# Tuning a nanobody against an anti-sigma factor

The target is an anti-sigma factor from an Acidimicrobiales bacterium.

Target sequence: MSDTVELTLPIRADLVVLARFAAATIASRADFDVEEIEDLRLAVDELCISVADGSADGRLELRFQREEDEVRVECSFVAAPGAERQDGWATDPQSELSNRIVDALVDEHGQDHDGGRQRAWLRKRRAQRPL

Starting nanobody, numbered sequentially along the chain: QVQLVESGGGLVQAGGSLRLSCAASRRNYRILAMAWFRQAPGKEREFVAKIKWHRGTTTYGDSVKGRFTISRDKGKNTVYLQMDSLKPEDTAVYYCAALVVREVGGSYRYYEYWGQGTQVTVSS

Folding the sequences together gives this model.
Amino acid sequence: MSDTVELTLPIRADLVVLARFAAATIASRADFDVEEIEDLRLAVDELCISVADGSADGRLELRFQREEDEVRVECSFVAAPGAERQDGWATDPQSELSNRIVDALVDEHGQDHDGGRQRAWLRKRRAQRPL
Amino acid sequence: QVQLVESGGGLVQAGGSLRLSCAASRRNYRILAMAWFRQAPGKEREFVAKIKWHRGTTTYGDSVKGRFTISRDKGKNTVYLQMDSLKPEDTAVYYCAALVVREVGGSYRYYEYWGQGTQVTVSS
Repeated sequence: MSDTVELTLPIRADLVVLARFAAATIASRADFDVEEIEDLRLAVDELCISVADGSADGRLELRFQREEDEVRVECSFVAAPGAERQDGWATDPQSELSNRIVDALVDEHGQDHDGGRQRAWLRKRRAQRPL
Repeated sequence: QVQLVESGGGLVQAGGSLRLSCAASRRNYRILAMAWFRQAPGKEREFVAKIKWHRGTTTYGDSVKGRFTISRDKGKNTVYLQMDSLKPEDTAVYYCAALVVREVGGSYRYYEYWGQGTQVTVSS
């Protein structure tokens, strides 16, 4: 069975909590344990920060997908109408820290440009449980 | 502040083995990953190995792959580096590093901490 949740948020720190709740909910449906749920929540928070790259004008579009025991999350930045897009520096030191944080928490992750928009993504699979 | 205490360095003949340990002090934080780096005199610091704390997934630098093994004991907050088939080129100060997170007032704060280093010397 699969689940898909789409979420659109303004770029505001107090509203990013909604992304954390969505992450926790979909991870619970993938039967993640407590540590895995917390790791995914942290990773999603960081994913959103990295894509926004300090921008205050625009929105985040998130897509959460569950397929059996795997969760995939995509986050895209959509600039406000008329706003000039600031291309994030590929070598930005803040991006390096965010990349290391996400890398510690998930199985795979990356960044790219989808349709000209900055996008970051991650995949996390449920940990194998001992008997 | 997190304190990282390395041990296990020393002098060893080429072809020998050493095991490094690095214990992280306990406080209100979660370890996300720990890693080993090394720096030889006159050279830049080089990545050696990393382990994701929860999952246990490991990553190695090309120069040590197949010879070094990183592991951890979550109960002791300790990471290990088993170094086998040592070469004179492995001579360096080895540093332990930790990426941690703390929750402060409902916000997450991330920190990178470094140990003081332990000398490994491999003689011909």

Everything said here about structures and binding comes from computational predictions, with nothing measured at the bench.

## 1. What do N28G and H54S do to the nanobody?

The mutant ranks better than the starting design and becomes the parent sequence. In CDR2, serine keeps what histidine offers at position 54: contact with the target's E35 and a hydrogen bond to its D39. A small hydroxyl side chain seems sufficient beside these acids. Position 28, in CDR1, makes no lasting contact before or after, so the contacts don't reveal the source of the gain.

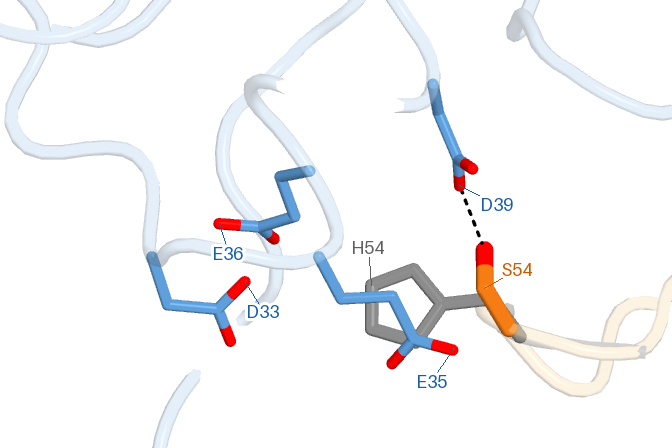
H54S near the target's E35, E36 and D39, with the old side chain in gray, the new one in orange and target residues in blue. Dashes in these pictures mark polar contacts in a single prediction; the text goes by what most predictions agree on, which may be fewer bonds.

## 2. How does the design respond to K50L and Y108P?

Predicted affinity is lower. K50, in CDR2, forms a salt bridge with the target's D103, which uncharged leucine cannot replace. In CDR3, proline still rests against the target's L42, as Y108 does, but it is smaller and constrains the backbone. The lost charge pair is the clearer suspect, though either swap could contribute.

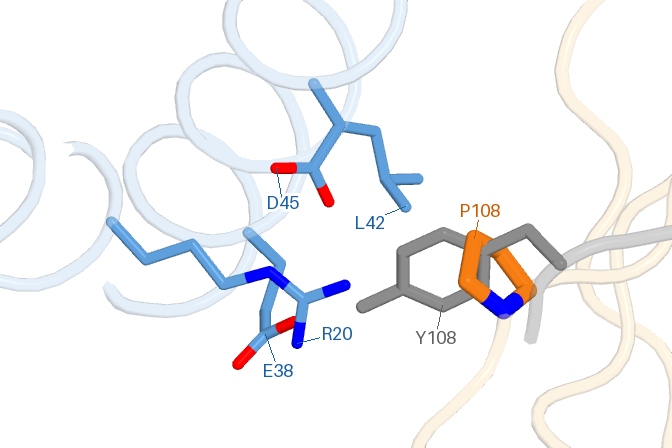
Y108P beside the target's R20, E38, L42 and D45.

## 3. What comes of V101F and Y108F?

These CDR3 swaps rank far worse, and the mutant cannot be placed reliably on the target. In the parent sequence, V101 grazes the target's L42 and Y108 leans against it. One swap adds a bulky ring, while the other removes a hydroxyl. Crowding near L42 is plausible, but remains a guess.

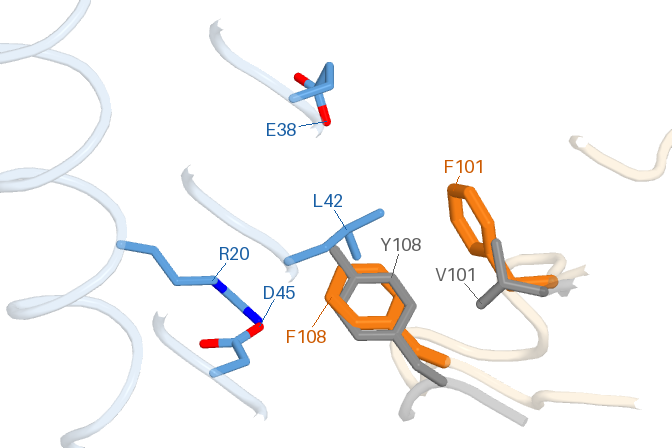
Y108F and V101F with the target's R20, E38, L42 and D45.

## 4. Where do L99G and Y110H take the design?

They are predicted to be highly damaging, leaving no trustworthy model of the complex. The CDR3 residues L99 and Y110 both sit against the target's I101. Glycine removes one side chain outright, and histidine makes the other smaller and more polar, so this hydrophobic patch probably loses much of its cover.

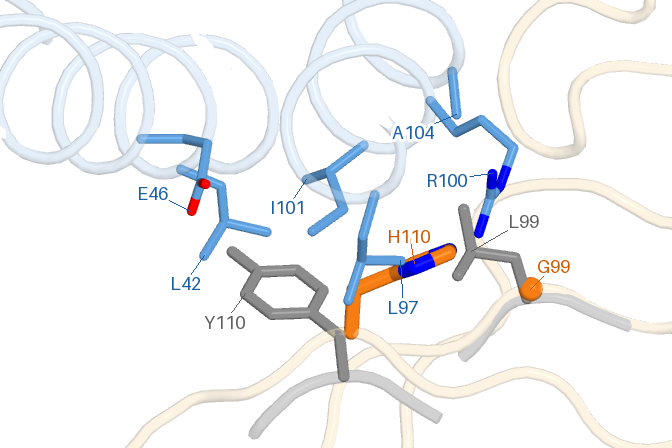
Y110H and L99G laid onto the parent's pose, near the target's L42, L97, R100 and I101.

## 5. What happens with R30Y, R55T and S107V?

The mutant badly underperforms in silico, and its position on the target is uncertain. R30, in CDR1, normally pairs with the target's D39. R55, in CDR2, pairs with the target's D107, hydrogen-bonds to the R125 backbone and touches A127, though it also lies near the like-charged K124. The binder's S107, in CDR3, has no regular partner. Removing both arginines may cost too much attraction to this acidic surface.

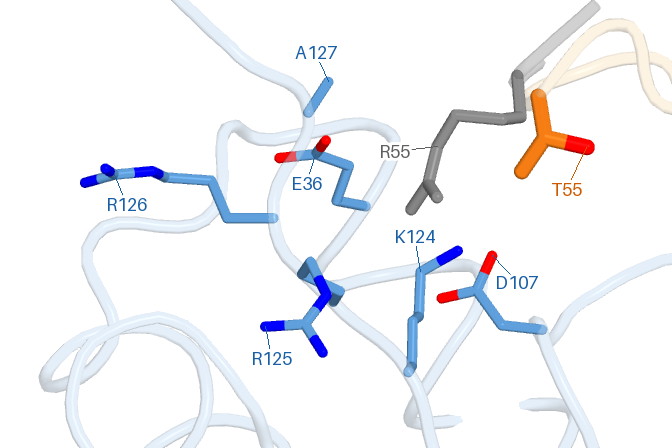
R55T among the target's E36, D107, K124, R125 and A127.

## 6. How does CDR1 fare with R30P, L32Y and A33Y?

The trio is predicted to diminish binding sharply, and no convincing complex emerges. Proline gives up R30's salt bridge to the target's D39 and may reshape the loop. The binder's L32 lies against the target's L105, and A33 just brushes its A104. Tyrosines may be too large to fit so close to that helix.

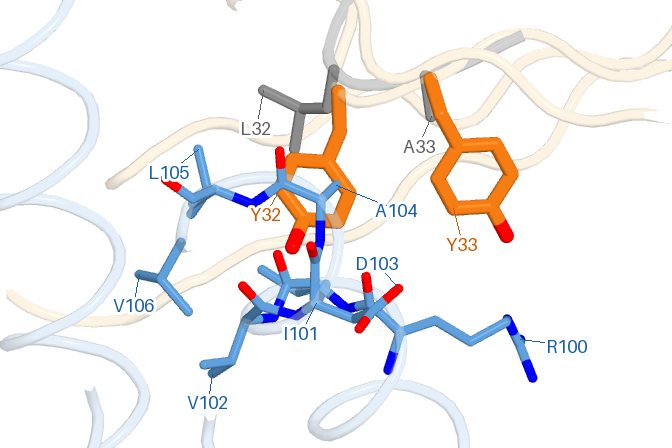
L32Y and A33Y laid onto the parent's pose, beside the target's I101, A104 and L105.

## 7. What is the effect of R55D with L99W?

Predicted affinity is far lower, with no dependable binding arrangement. Aspartate puts a negative charge where R55 pairs with the target's D107, inviting repulsion. Tryptophan keeps position 99 hydrophobic, but needs much more room than the leucine that meets the target's I101. Either could account for the drop.

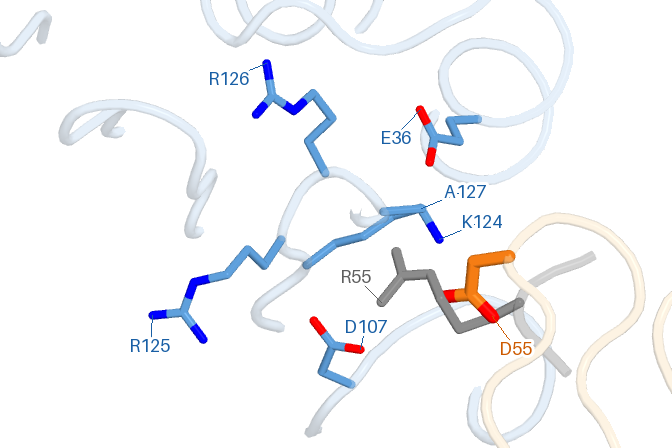
R55D near the target's E36, D107, K124 and R125.

## 8. What do L32Q, L99F and E112M bring?

Together they rank much worse, and the pose is unresolved. Glutamine brings a polar group to the contact with the target's L105, and phenylalanine brings a rigid ring to the one with its I101. Methionine removes the charge that lets E112, in CDR3, pair with the target's R100. With all of these contacts altered, no single swap can take the blame.

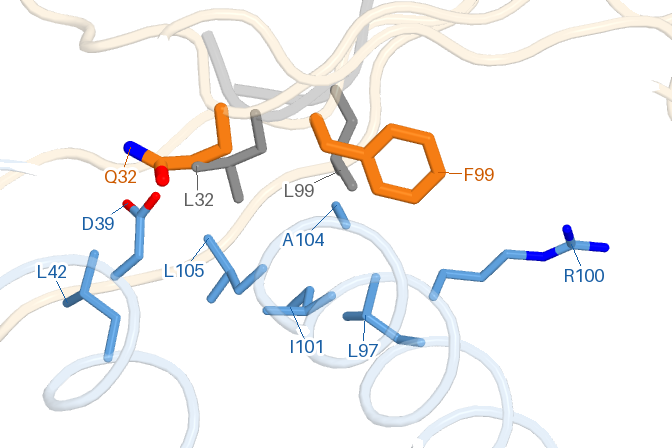
L99F and L32Q with the target's R100, I101, A104 and L105.

## 9. How do K52V and R55L play out in CDR2?

This mutant underperforms heavily in silico and finds no clear place on the target. K52 lies along the target's D103 and A104 and hydrogen-bonds to the backbone of D103 and V106. Valine has neither the reach nor the amino group for that job. Leucine likewise cannot reproduce R55's polar links to the target's D107 and R125.

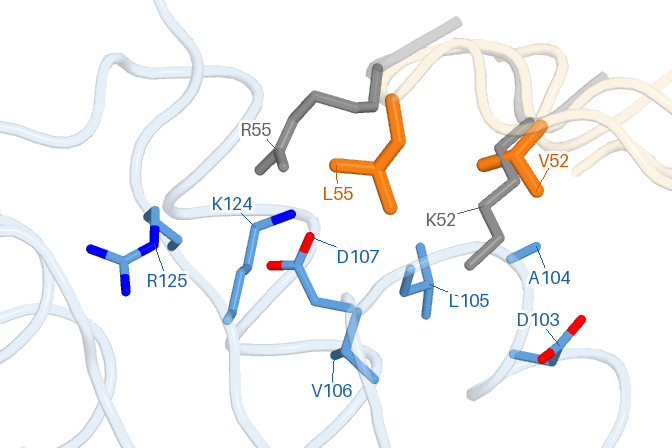
R55L and K52V near the target's D103, A104, V106, D107 and R125.

## 10. What changes with R30K and S54T?

The pair is predicted to boost binding, and both swaps enter the parent sequence. Lysine keeps the salt bridge to the target's D39, adds one to E35 and touches L42. Threonine preserves serine's contacts with those same acids while adding a methyl group. Elsewhere, the binder's L99 now meets the target's R100. The new contacts may help, though the credit can't be divided between the swaps.

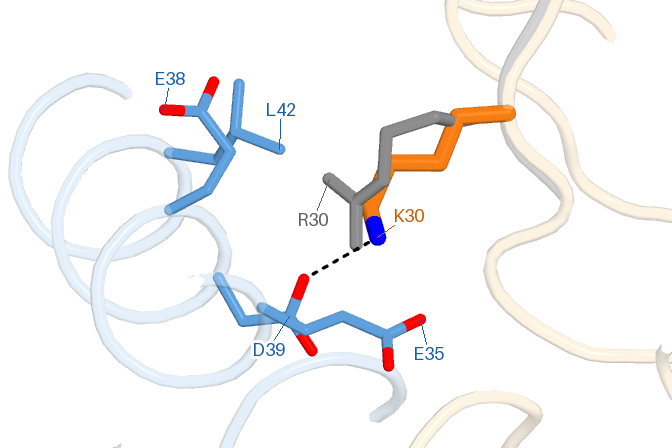
R30K beside the target's E35, E38, D39 and L42.

## 11. What follows from L32V, K50Q and Y110T?

The mutant ranks worse, despite several new contacts. V32 nestles against the target's I101, A104 and L105, whereas leucine in the current parent only skims the last two. T110 keeps the contact with the target's I101, reaches L97 and hydrogen-bonds to E46. The binder's V101 also settles against the target's L42, and its G106 backbone bonds to the target's R20.

Glutamine at 50, however, loses the salt bridge to the target's D103. That loss, or the missing ring at 110, may outweigh the additions.

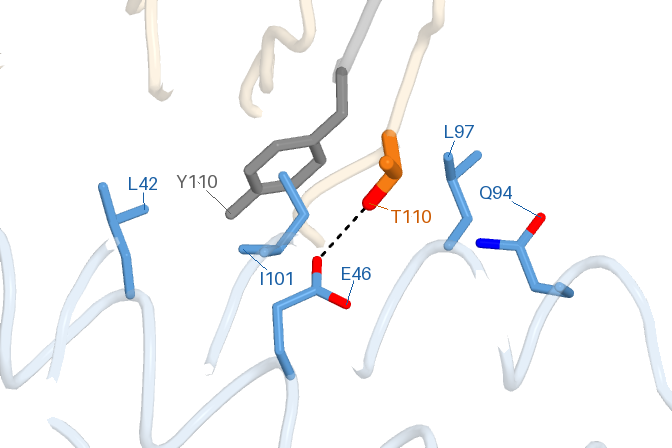
Y110T among the target's L42, E46, L97 and I101.

## 12. How do the tyrosines of K52Y and E112Y fare?

They are predicted to be severely damaging, and the complex cannot be modelled with confidence. K52's slender side chain bonds to the target's backbone at D103 and V106, while E112 touches the target's L97 and pairs with R100. Neutral, bulky rings are probably poor substitutes for both.

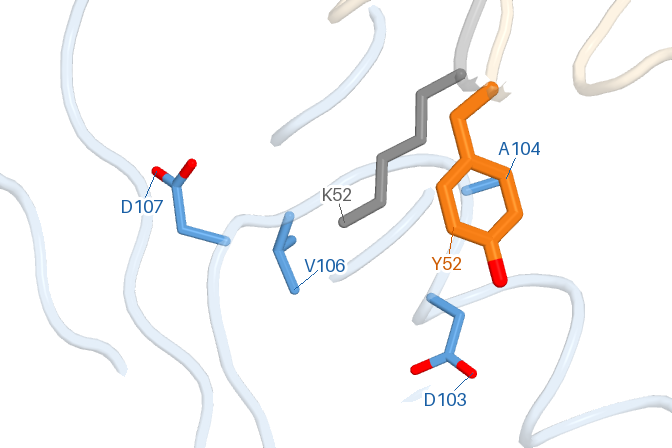
K52Y next to the target's D103, A104, V106 and D107.

## 13. What about the amides of T54N and E112Q?

This mutant underperforms the parent sequence in silico. Asparagine maintains threonine's contacts with the target's E35 and D39. Glutamine, though, trades the salt bridge with the target's R100 for a hydrogen bond and no longer touches L97. Since the visible losses are at 112, the missing charge is the likelier cause.

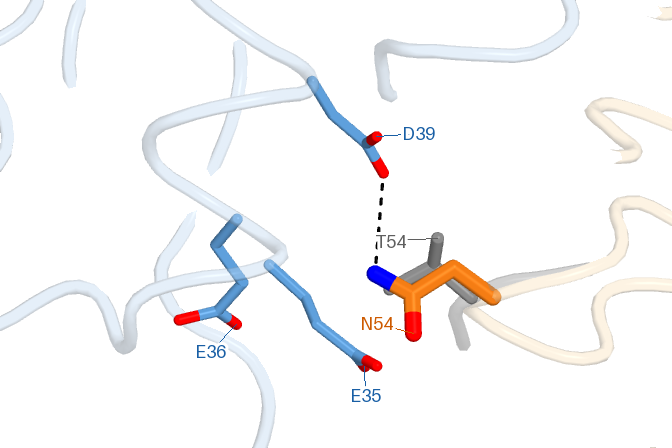
T54N with the target's E35, E36 and D39.

## 14. Where do K50R, R55N and Y108L lead?

Predicted affinity is lower. Arginine at 50 stays positive yet fails to hold the target's D103, suggesting that geometry matters as well as charge. N55 only grazes the target's D107, giving up R55's links to E36, D107, R125 and A127. L108 scarcely reaches the target's L42 and cannot make the hydrogen bond to E38 that tyrosine forms in this parent.

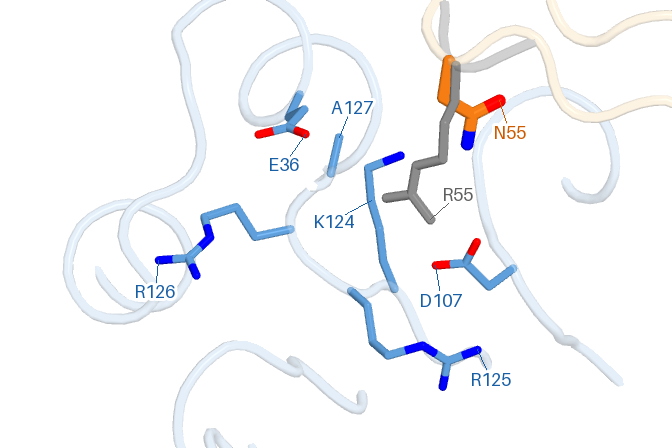
R55N near the target's E36, D107, K124, R125 and A127.

## 15. What is the result of K30R, R55S and R109Y?

The combination is predicted to be advantageous and becomes the new parent sequence. The contacts don't explain why. Arginine returns to position 30, keeping the salt bridge to the target's D39 but dropping lysine's contacts with E35 and L42. S55 abandons all of R55's interactions, and the binder's L99 loses touch with the target's R100. Position 109, in CDR3, has no stable partner either way.

Relief from the like charge of the target's K124 might help, but the earlier mutants lacking R55 also remove that charge and rank worse. Their companion swaps may be responsible. At the least, R55 appears dispensable here.

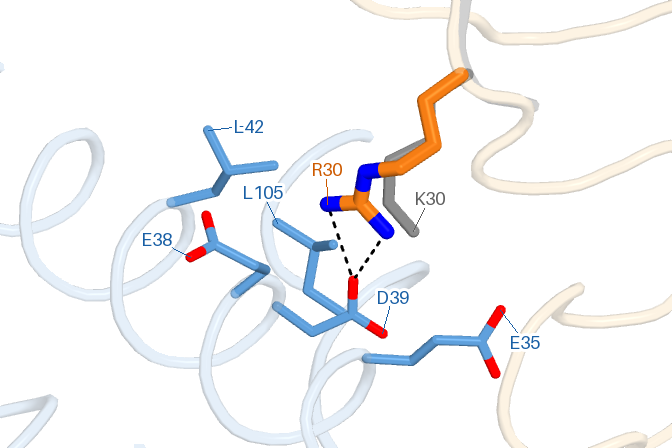
K30R beside the target's E35, E38, D39 and L42.

## 16. What do R30W, Y108R and Y110L do together?

They are predicted to diminish binding drastically, with no credible pose. Tryptophan cannot form R30's salt bridge to the target's D39. Y108 now lies against the target's L42 and D45; arginine might suit the acid but is a poor match for the leucine. L110 remains hydrophobic, yet presents a different shape to the target's I101.

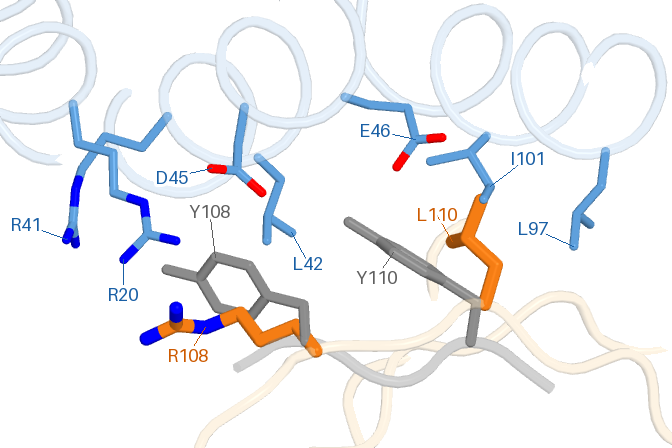
Y108R and Y110L laid onto the parent's pose, near the target's R20, L42, D45 and I101.

## 17. How do T54S, S55R and Y110F compare with the parent?

The mutant ranks worse. S54 keeps the contacts with the target's E35 and D39. R55 regains the target's D107, R125 and A127, along with the unfavorable proximity to K124. F110 touches the target's L42 as well as I101, and the binder's V101 also reaches L42. Again, extra contacts don't guarantee a better prediction, and the cause of the drop is unclear.

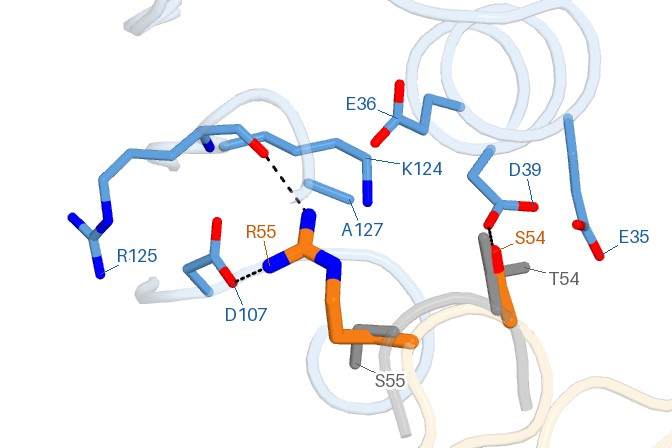
S55R and T54S with the target's E35, D39, D107, K124 and R125.

## 18. What happens with R30T, L99D and G106D?

Predicted affinity is much lower, and the binding arrangement is uncertain. Threonine removes R30's charge pairing with the target's D39, while aspartate at 99 puts a charge against the target's hydrophobic I101. G106, in CDR3, hydrogen-bonds through its backbone to the target's R20. An aspartate could in principle pair with that arginine, but the loop may need glycine's flexibility.

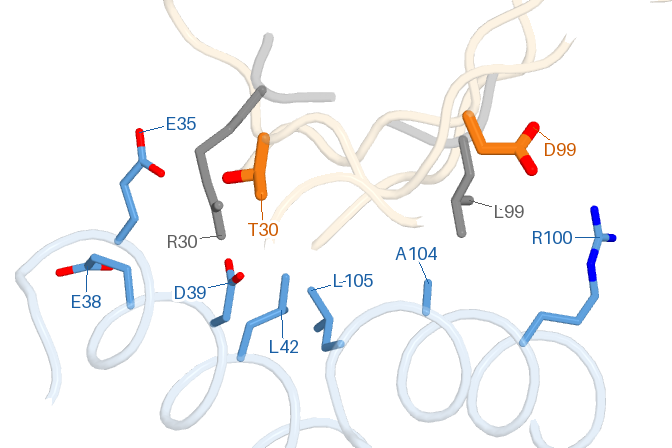
R30T and L99D near the target's D39, L42, R100 and A104.

## What does this target want from a binder?

The best design is mutant 15, which ranks far better than the start and has a confidently predicted interface. It carries N28G, H54T, R55S and R109Y.

Final sequence: QVQLVESGGGLVQAGGSLRLSCAASRRGYRILAMAWFRQAPGKEREFVAKIKWTSGTTTYGDSVKGRFTISRDKGKNTVYLQMDSLKPEDTAVYYCAALVVREVGGSYYYYEYWGQGTQVTVSS

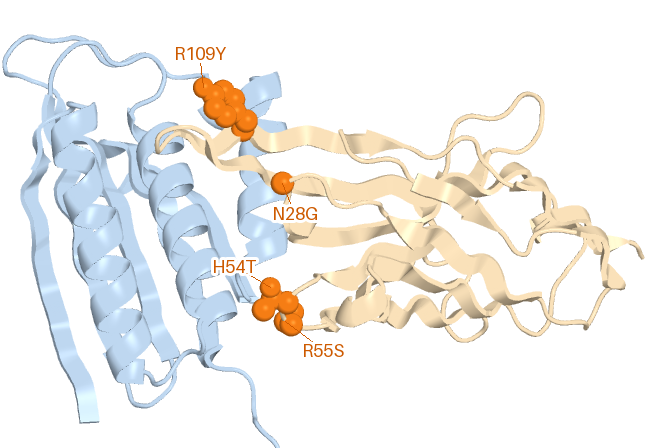
The final complex, with the target in pale blue, the binder in pale orange and side chains that differ from the start as orange spheres.

Because the swaps come in groups, preferences at single positions are inferences. The predictions favor positive side chains facing the target's acids: arginine or lysine at 30 for D39, and lysine at 50 for D103. The framework's K74, never varied, pairs with the target's E35. They also favor lysine at 52 to bond with the target's backbone, a small hydroxyl side chain at 54 beside the target's E35 and D39, and glutamate at 112 opposite its R100.

On the hydrophobic surface, the predictions favor leucine at 32 against the target's L105, leucine at 99 and tyrosine at 110 against its I101, and tyrosine at 108 against its L42 and D45. The binder's G106 adds a backbone hydrogen bond to the target's R20, while position 55 needs no contact at all.

The modelled outcomes argue against neutralizing the charges at 30, 50, 52 or 112, crowding positions 32, 33 or 101 with rings, and replacing L99 with anything tiny, aromatic or charged. They also warn against judging a design by how many contacts it makes.